Substitutions in an antibody Fv modelled against a DUF952 domain-containing protein

The starting design was an antibody Fv that sat mostly on surface loops of its target, a DUF952 domain-containing protein from Chytriomycetaceae. All structures and outcomes here came from computation, and no affinity was measured.

Target sequence: MTSQFVYKILTTSQWPIDASKAFPTPIDERDNFVHLSTAVQAHRVASLFYSNEKTIIILTIPVANIKEGELVWEAPVHPAPIPGQEAAPPSTELYPHLYGKLTQELIGRVTEVSQNAEGKWEFTLE

Starting Fv, with each chain numbered sequentially: VH: EVQLQQSGAELVRPGALVKLSCKASGFGSTYHPIHWVKQRPEQGLELIGWIVIANGKTIYDPKFQDKASITADTSSNTAYLQLSSLTSEDTAVYYCARGNRSYLGYWGQGTTLTVSS VL: DIKMTQSPSSMSASLGESVTITCKASRDIEYAISWYQQKPWKSPKTLIYYTNRLADGVPSRFSGSGSGQDYSLTISSLESDDTATYYCLQTYSRLYTFGSGTKLELK

Computed backbone of the complex, before any changes:
């Protein structure tokens, strides 16, 4: 059935989320939706876009908490560059996008993770 | 049923002002931008700009900044296009379309505006 | 401002043939292109998005390809219902721009 969860990565300065805002990050504000990830995609996102952070916050969001019609699985707006220089093909991979407000009520779990001594992300998501 | 329903045809004089509407229904979210697109007779498509109904955020193509004003009414889930100082160059079909930065997936039926002296 | 140069501006073709319409962007648009069909007196209909993904309900005889600045739409096994004007659209920038259109007529 069933990826039961989607994930949001934040910097420590972006957590806790600001209840007055719909979108917790500048890229979400740019694109008019909250960028989310699957468990596998979250590792890739951390490596590509959060390598300069020592610590990140990962929000676990049960799909069941998201209002019907607000979670949309779409091609990425811009293909992310992949380290090691292999260009991604035109994407067959879909990413979860929240067309709605990221609120505290959506969040099932908050996980703080730090890069290891080699500067790599090691974490396990459901 | 998901639908973008546009207001009816308009016949107006030069120098006048007109306000066109686009009502979105059946969609699960008001965070998808509503885009306004102009098509002059026998010509191609031009983006005027877009609005996010949920928060009123707008973007305009610079060539329309002094011609067009895009607004929204959250309670009725309706976007508006106001055109001012009308000339014959404004005679066109105006479409609203809902989409994101991947594509424009849903289109209204279009509103014909005729500016006639 | 990203310019989309679409060609040809018009073409005629026979039933069952294959045709290709091209769009060249003034810069790399990273696959952020979609293709639309518009019939007379009708609003545009989405055919292809993100270079090569078919929209719901669109037959597989429509296909898209390309990378960087150069993209194309191919329509195989042409049917009389394919008489229409076709447009590309870049959505790489927040100010979307359309190609100038290609009018396709079946002989």
């Amino acid at each position: 059935m069933t990826s039961q969860f989607v994930y949001k990565i934040l910097t420590t300065s972006q957590w806790p989320i600001d209840a007055s805002k719909a979108f917790p990050t500048p890229i979400d504000e740019r694109d008019n939706f909250v960028h989310l990830s699957t468990a596998v995609q979250a590792h890739r996102v951390a490596s590509l876009f959060y390598s300069n952070e020592k610590t990140i916050i990962i929000l676990t969001i049960p799909v069941a908490n998201i209002k019907e019609g607000e979670l949309v699985w779409e091609a990425p707006v811009h293909p992310a560059p992949i380290p090691g220089q292999e260009a991604a093909p035109p994407s067959t991979e879909l990413y979860p996008h929240l067309y709605g407000k990221l609120t505290q009520e959506l969040i099932g779990r908050v996980t703080e993770v730090s890069q290891n001594a080699e500067g790599k992300w090691e974490f396990t998501l459901e | 049923e998901v639908q973008l329903q546009q207001s009816g045809a308009e016949l107006v004089r030069p120098g006048a002002l007109v306000k066109l509407s686009c009502k979105a229904s059946g969609f699960g979210s008001t965070y998808h931008p509503i885009h306004w697109v102009k098509q002059r007779p026998e010509q191609g498509l031009e983006l005027i700009g877009w609005i996010v109904i949920a928060n009123g955020k707008t973007i305009y193509d610079p060539k329309f900044q002094d011609k067009a004003s895009i607004t929204a009414d959250t309670s009725s889930n309706t976007a508006y296009l106001q055109l001012s100082s009308l000339t014959s160059e404004d005679t066109a079909v105006y479409y609203c379309a809902r989409g994101n930065r991947s594509y424009l997936g849903y289109w209204g039926q279009g509103t014909t505006l005729t500016v006639s002296s | 401002d990203i310019k989309m140069t679409q060609s040809p501006s018009s073409m005629s073709a026979s039933l069952g043939e294959s045709v290709t319409i091209t769009c060249k962007a003034s810069r790399d648009i990273e696959y952020a292109i979609s293709w639309y069909q518009q019939k007379p007196w009708k609003s545009p209909k989405t055919l292809i998005y993100y270079t090569n993904r078919l929209a719901d309900g669109v037959p597989s005889r429509f296909s898209g390809s390309g990378s960087g600045q150069d993209y194309s739409l191919t329509i195989s096994s042409l049917e009389s219902d394919d008489t229409a004007t076709y447009y590309c659209l870049q959505t790489y920038s927040r100010l979307y721009t359309f190609g100038s259109g290609t009018k396709l007529e079946l002989k």

CDR-H1 lay against target Tyr99, CDR-H2 met target Asn32, and CDR-H3 reached target Asp31, Glu74 and Val77. The light chain rested on target Ala75, Pro76 and Pro90. Each candidate was built on the best design so far, called the template, and compared with it.

The first candidate was heavy-chain p.Tyr31Leu, in CDR-H1, where the tyrosine packed against target Phe23, Tyr99 and Gly100. Its predicted effect on binding was strongly detrimental. No reliable complex emerged. Leucine is hydrophobic but shorter and branched, so it probably could not replace a flat ring among these aromatic residues.

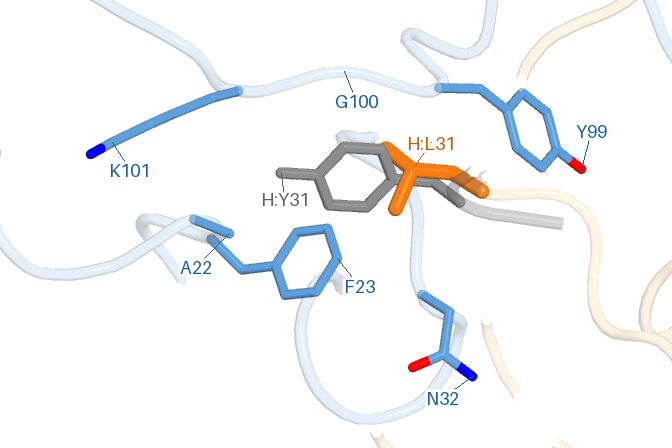
Heavy-chain p.Tyr31Leu near target Phe23, Tyr99 and Gly100, with the old side chain gray, the new one orange and target residues blue. Each close-up shows one of several predicted models, with close polar atoms joined by dashes; the text counts only contacts that most of the models share.

Heavy-chain p.Gly28Thr altered a CDR-H1 glycine that only grazed the target from Lys67 to Glu70. Next to the template, this variant was predicted to bind worse. Thr28 formed hydrogen bonds with target Lys67 and the Glu68 backbone, but heavy-chain Lys57 lost its bond to target Asn32. The new bonds may have come at the cost of fit elsewhere.

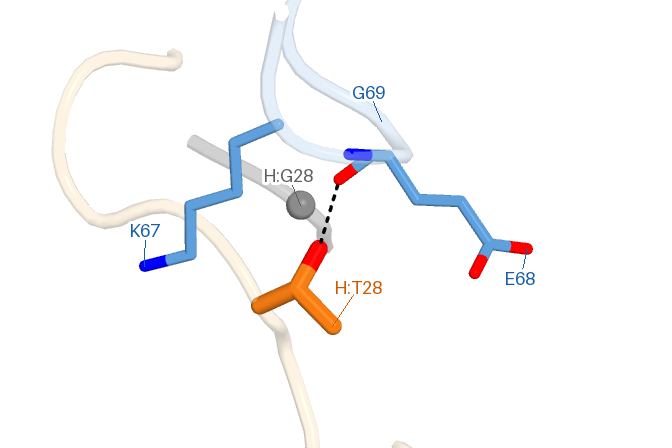
Heavy-chain p.Gly28Thr beside target Lys67, Glu68 and Gly69.

The next candidate combined heavy-chain p.Tyr31Gln/p.Asn100Arg with light-chain p.Tyr31Phe/p.Tyr50Ser. Heavy-chain Tyr31 had its aromatic contacts, and Asn100 hydrogen-bonded to target Glu74 and Tyr99. Both light-chain tyrosines touched target Pro90, with Tyr50 also covering Ala75 and Pro76. Together, these substitutions severely impaired predicted binding. The model found no dependable placement. Losing two packing rings was a plausible cause, though no single substitution could be blamed.

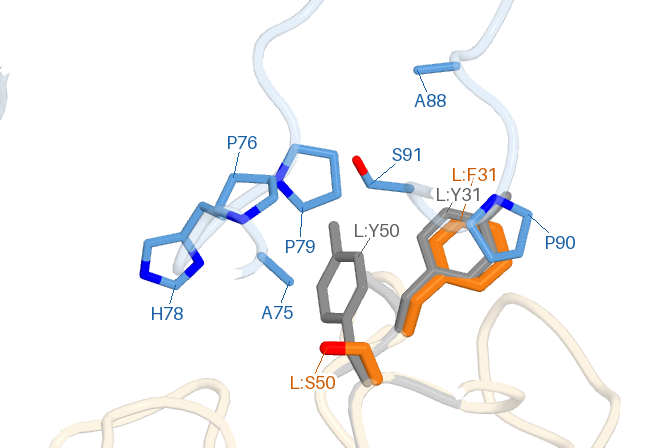
Light-chain p.Tyr31Phe/p.Tyr50Ser overlaid on the template's pose near target Ala75, Pro76 and Pro90.

Heavy-chain p.Val52Trp enlarged a CDR-H2 residue that packed on target Asn32. The prediction marked it as sharply affinity-reducing. The Fv had no convincing pose, perhaps because an indole was too bulky for the space valine occupied.

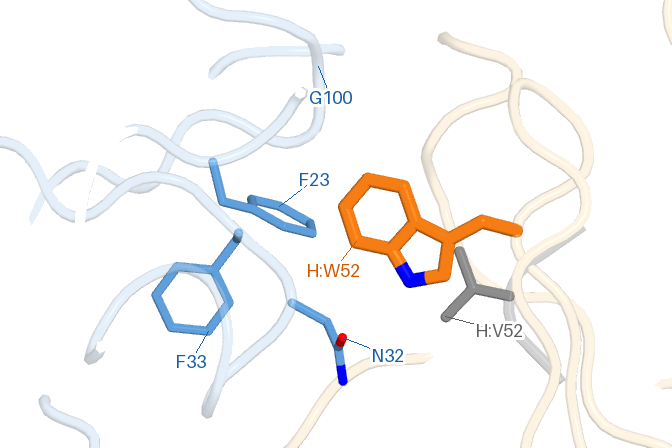
Heavy-chain p.Val52Trp near target Phe23, Asn32 and Phe33.

Heavy-chain p.Tyr31Thr put a small polar residue in place of the ring against target Phe23, Tyr99 and Gly100. The computed effect was unfavorable. Thr31 still touched Tyr99 and Gly100 and bonded to the Tyr99 backbone, but no longer reached Phe23. Heavy-chain Ser29 lost its own bond to that backbone, while Val52 and Lys57 lost contacts with target Asn32. Threonine seemed too short to span the site.

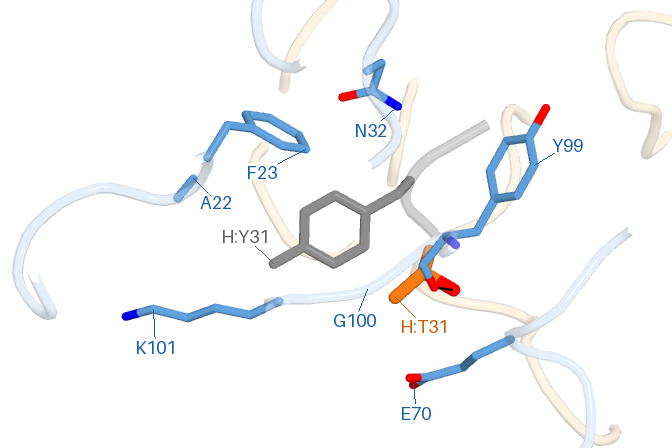
Heavy-chain p.Tyr31Thr among target Phe23, Tyr99 and Gly100.

Heavy-chain p.Gly28Phe added a ring where glycine skimmed the target's Lys67 to Glu70 stretch. This candidate was expected to bind less well than the template. Phe28 found no lasting contact, and although heavy-chain Phe27 now touched target Glu68, the Lys57 bond to target Asn32 disappeared again. This polar edge apparently offered the new ring little.

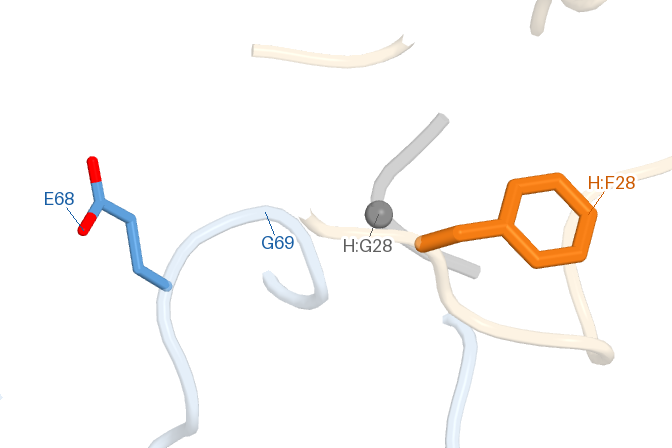
Heavy-chain p.Gly28Phe beside target Glu68 and Gly69.

In CDR-H3, heavy-chain p.Ser102Asn replaced a serine that hardly reached target Ala75 and Pro76. It improved binding in the model and became the template. Asn102 hydrogen-bonded to the Ala75 backbone, suggesting that the longer amide bridged a gap serine could not.

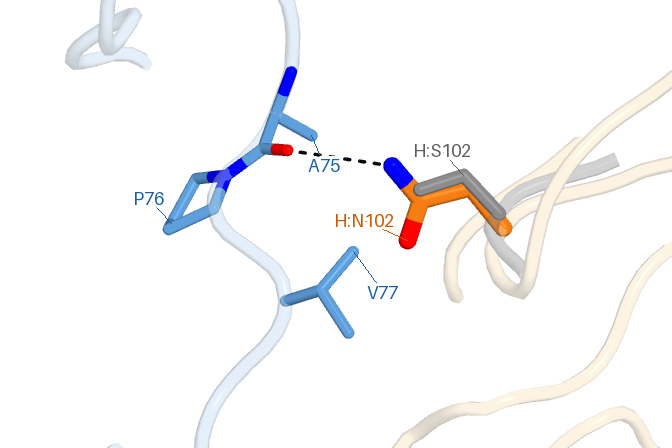
Heavy-chain p.Ser102Asn near target Ala75, Pro76 and Val77.

Heavy-chain p.Lys57Tyr changed a CDR-H2 lysine that, in this template, made a salt bridge with target Glu29 and hydrogen bonds to its backbone and to Asn32. It was predicted to be strongly affinity-reducing. Tyr57 merely packed on Asn32. The Fv shifted, and heavy-chain Tyr31 lost target Phe23 while Asn100 lost its bond to target Glu74. A neutral ring probably could not replace a flexible, charged donor beside this acidic helix.

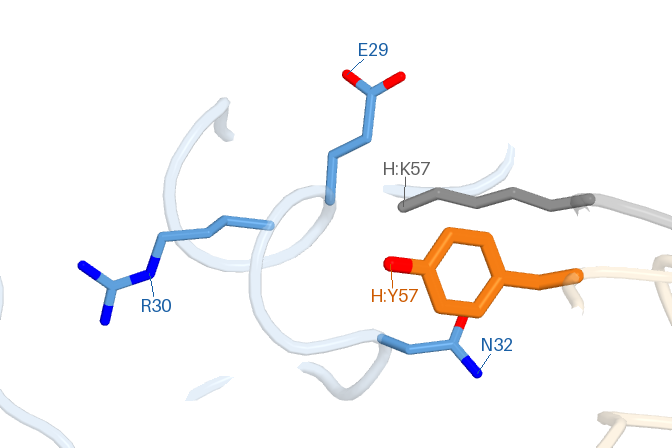
Heavy-chain p.Lys57Tyr near target Glu29, Arg30 and Asn32.

Heavy-chain p.His32Met exchanged a CDR-H1 histidine that leaned on target Tyr99. Its modelled effect on binding was favorable, and it joined Asn102 in the template. Met32 kept that packing, and light-chain Arg53 gained a bond to the target Glu93 backbone. A flexible nonpolar side chain may have suited the tyrosine ring better, though the contacts did not settle this.

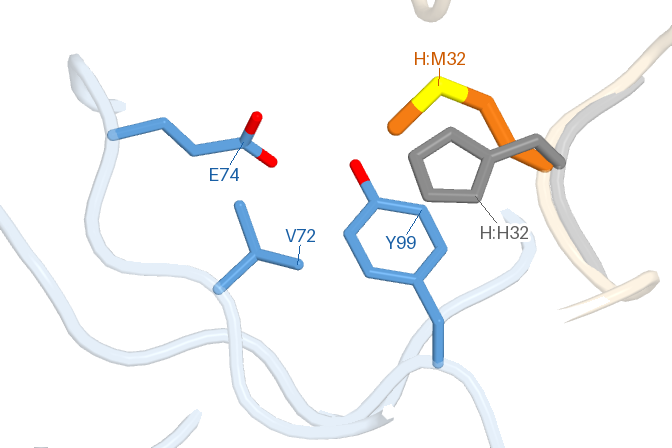
Heavy-chain p.His32Met near target Val72, Glu74 and Tyr99.

Light-chain p.Tyr96Phe removed a hydroxyl from a CDR-L3 residue with no persistent target contact. Compared with the template, predicted binding was worse. Phe96 also stayed clear of the target, while heavy-chain Pro33 lost target Asn32 and Ser29 gained target Glu70. The contacts gave no clear explanation.

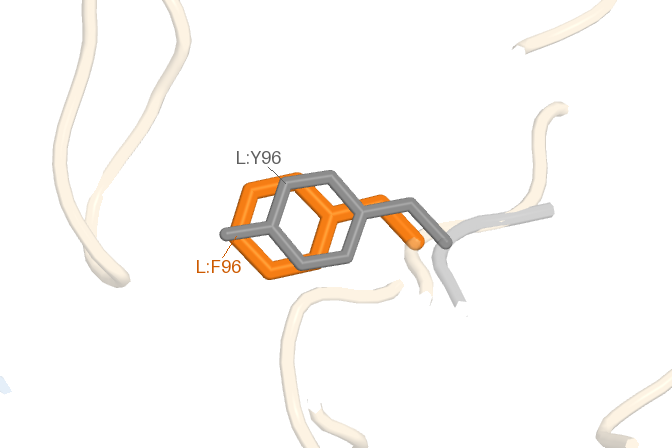
Light-chain p.Tyr96Phe, with no target residue close enough to be drawn.

Heavy-chain p.Tyr31Thr was then tried on the updated template, where the tyrosine touched target Ala22 as well as Phe23, Tyr99 and Gly100. It greatly impaired computed binding. Thr31 kept only Phe23 and Tyr99. It retained different partners than before, but again seemed unable to cover the whole patch.

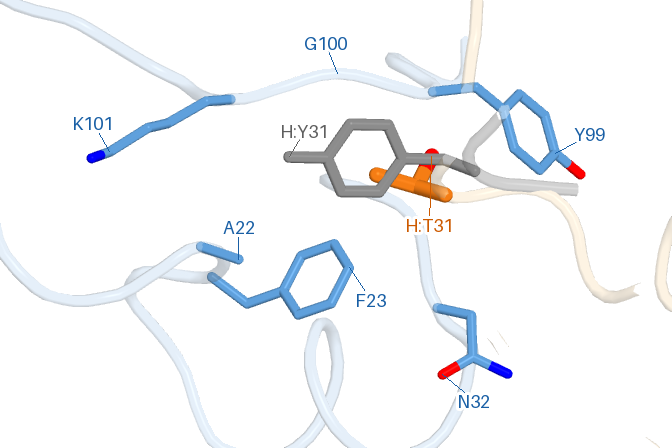
Heavy-chain p.Tyr31Thr near target Ala22, Phe23, Tyr99 and Gly100.

Another candidate joined heavy-chain p.Gly28Gln/p.Ser29Gly/p.Pro33Leu with light-chain p.Tyr92Ile. Gly28 brushed target Glu68 to Glu70, Ser29 packed on target Tyr99 and bonded to its backbone, and Pro33 touched target Asn32. Tyr92 had no stable contact. The set was predicted to reduce affinity heavily, and no trustworthy pose remained. Changing two conformationally unusual residues and adding a glycine may have reshaped CDR-H1, but the individual effects were not separable.

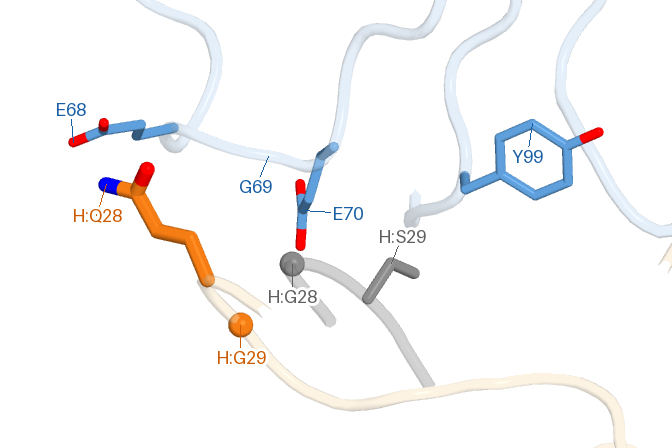
Heavy-chain p.Gly28Gln/p.Ser29Gly overlaid on the template's pose near target Glu68, Glu70 and Tyr99.

Heavy-chain p.Ser29Val changed just the serine that packed on and bonded to target Tyr99. The predicted effect was very detrimental. Val29 made no consistent contact, the Fv moved, and heavy-chain Pro33, Trp50 and Val52 all left target Asn32. Valine has no hydroxyl, so the serine's hydrogen bond had probably helped to seat the loop.

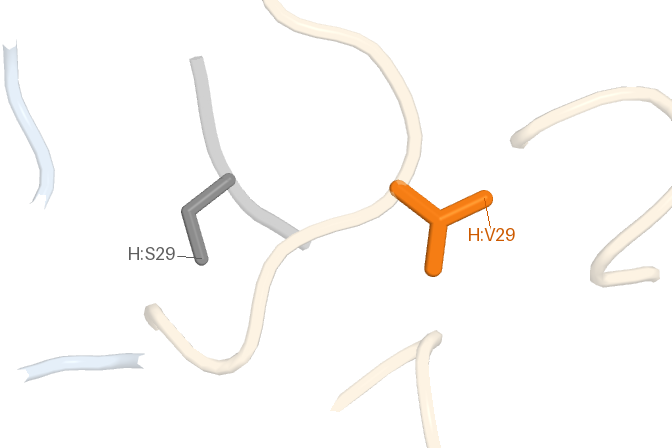
Heavy-chain p.Ser29Val, with no target residue near enough to be shown.

Heavy-chain p.Gly28Thr/p.Asn100Gly came together with light-chain p.Tyr50Ile/p.Arg94Gln. Gly28 grazed target Glu68 to Glu70, Asn100 bonded to target Glu74 and Tyr99, Tyr50 packed on target Ala75, Pro76 and Pro90, and Arg94 lay just within reach of target Arg30. This candidate was predicted to bind better than the template and replaced it.

In its shifted pose, Thr28 had no regular contact and Gly100 only brushed its former partners. Ile50 packed on target Ala75 and Thr92, and Gln94 bonded to the target Arg30 backbone. Heavy-chain Tyr31 gained target Lys101 and Met32 gained target Val72, while Pro33 and Trp50 left target Asn32. Heavy-chain Arg101 no longer sat close to target Arg30. Less positive charge near that arginine may have helped, but none of the four could be credited alone, and p.Gly28Thr by itself had earlier lowered predicted binding.

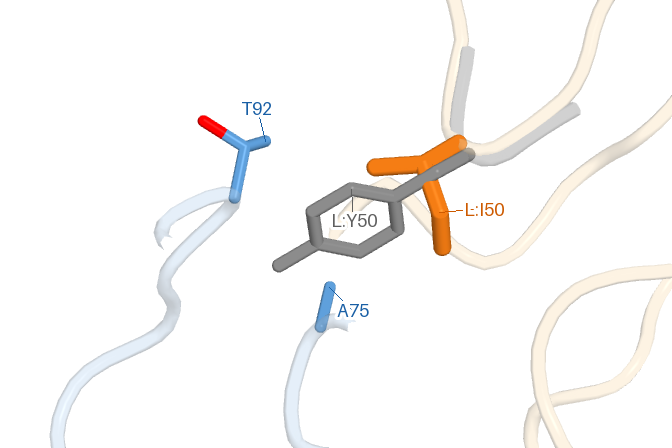
Light-chain p.Tyr50Ile near target Ala75 and Thr92, with the previous template overlaid on the new pose.

That candidate was the best overall, with a confidently modelled interface and far better predicted binding than the start. It carried heavy-chain p.Gly28Thr/p.His32Met/p.Asn100Gly/p.Ser102Asn and light-chain p.Tyr50Ile/p.Arg94Gln.

Final Fv: VH: EVQLQQSGAELVRPGALVKLSCKASGFTSTYMPIHWVKQRPEQGLELIGWIVIANGKTIYDPKFQDKASITADTSSNTAYLQLSSLTSEDTAVYYCARGGRNYLGYWGQGTTLTVSS VL: DIKMTQSPSSMSASLGESVTITCKASRDIEYAISWYQQKPWKSPKTLIYITNRLADGVPSRFSGSGSGQDYSLTISSLESDDTATYYCLQTYSQLYTFGSGTKLELK

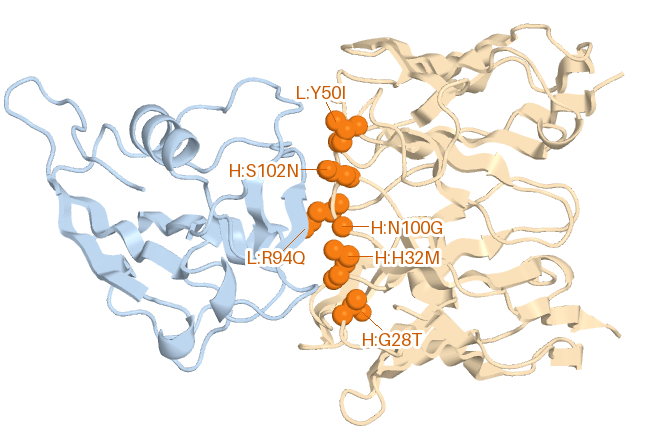
The whole final complex, with the target pale blue, the binder pale orange and side chains that differ from the start as orange spheres.

For this target, the predictions favored a CDR-H1 fitted around target Tyr99, with a small hydrogen-bonding serine at heavy-chain 29, tyrosine at 31 reaching across to target Phe23, and methionine at 32. They also favored compact valine at heavy-chain 52 and lysine at 57 by target Asn32, and an amide at 102 for the target Ala75 backbone. Heavy-chain Arg101 paired with target Asp31 at both start and finish, though it was never varied. In the light chain, Tyr31, Ile50 and Tyr92 packed along the target's Ala75 to His78 and Pro90 to Thr92 loops, and neutral Gln94 met target Arg30, but none was tested alone. The predictions disfavored shrinking heavy-chain Tyr31, replacing Ser29 with valine, placing aromatic rings at heavy-chain 28, 52 or 57, and removing the hydroxyl of light-chain Tyr96.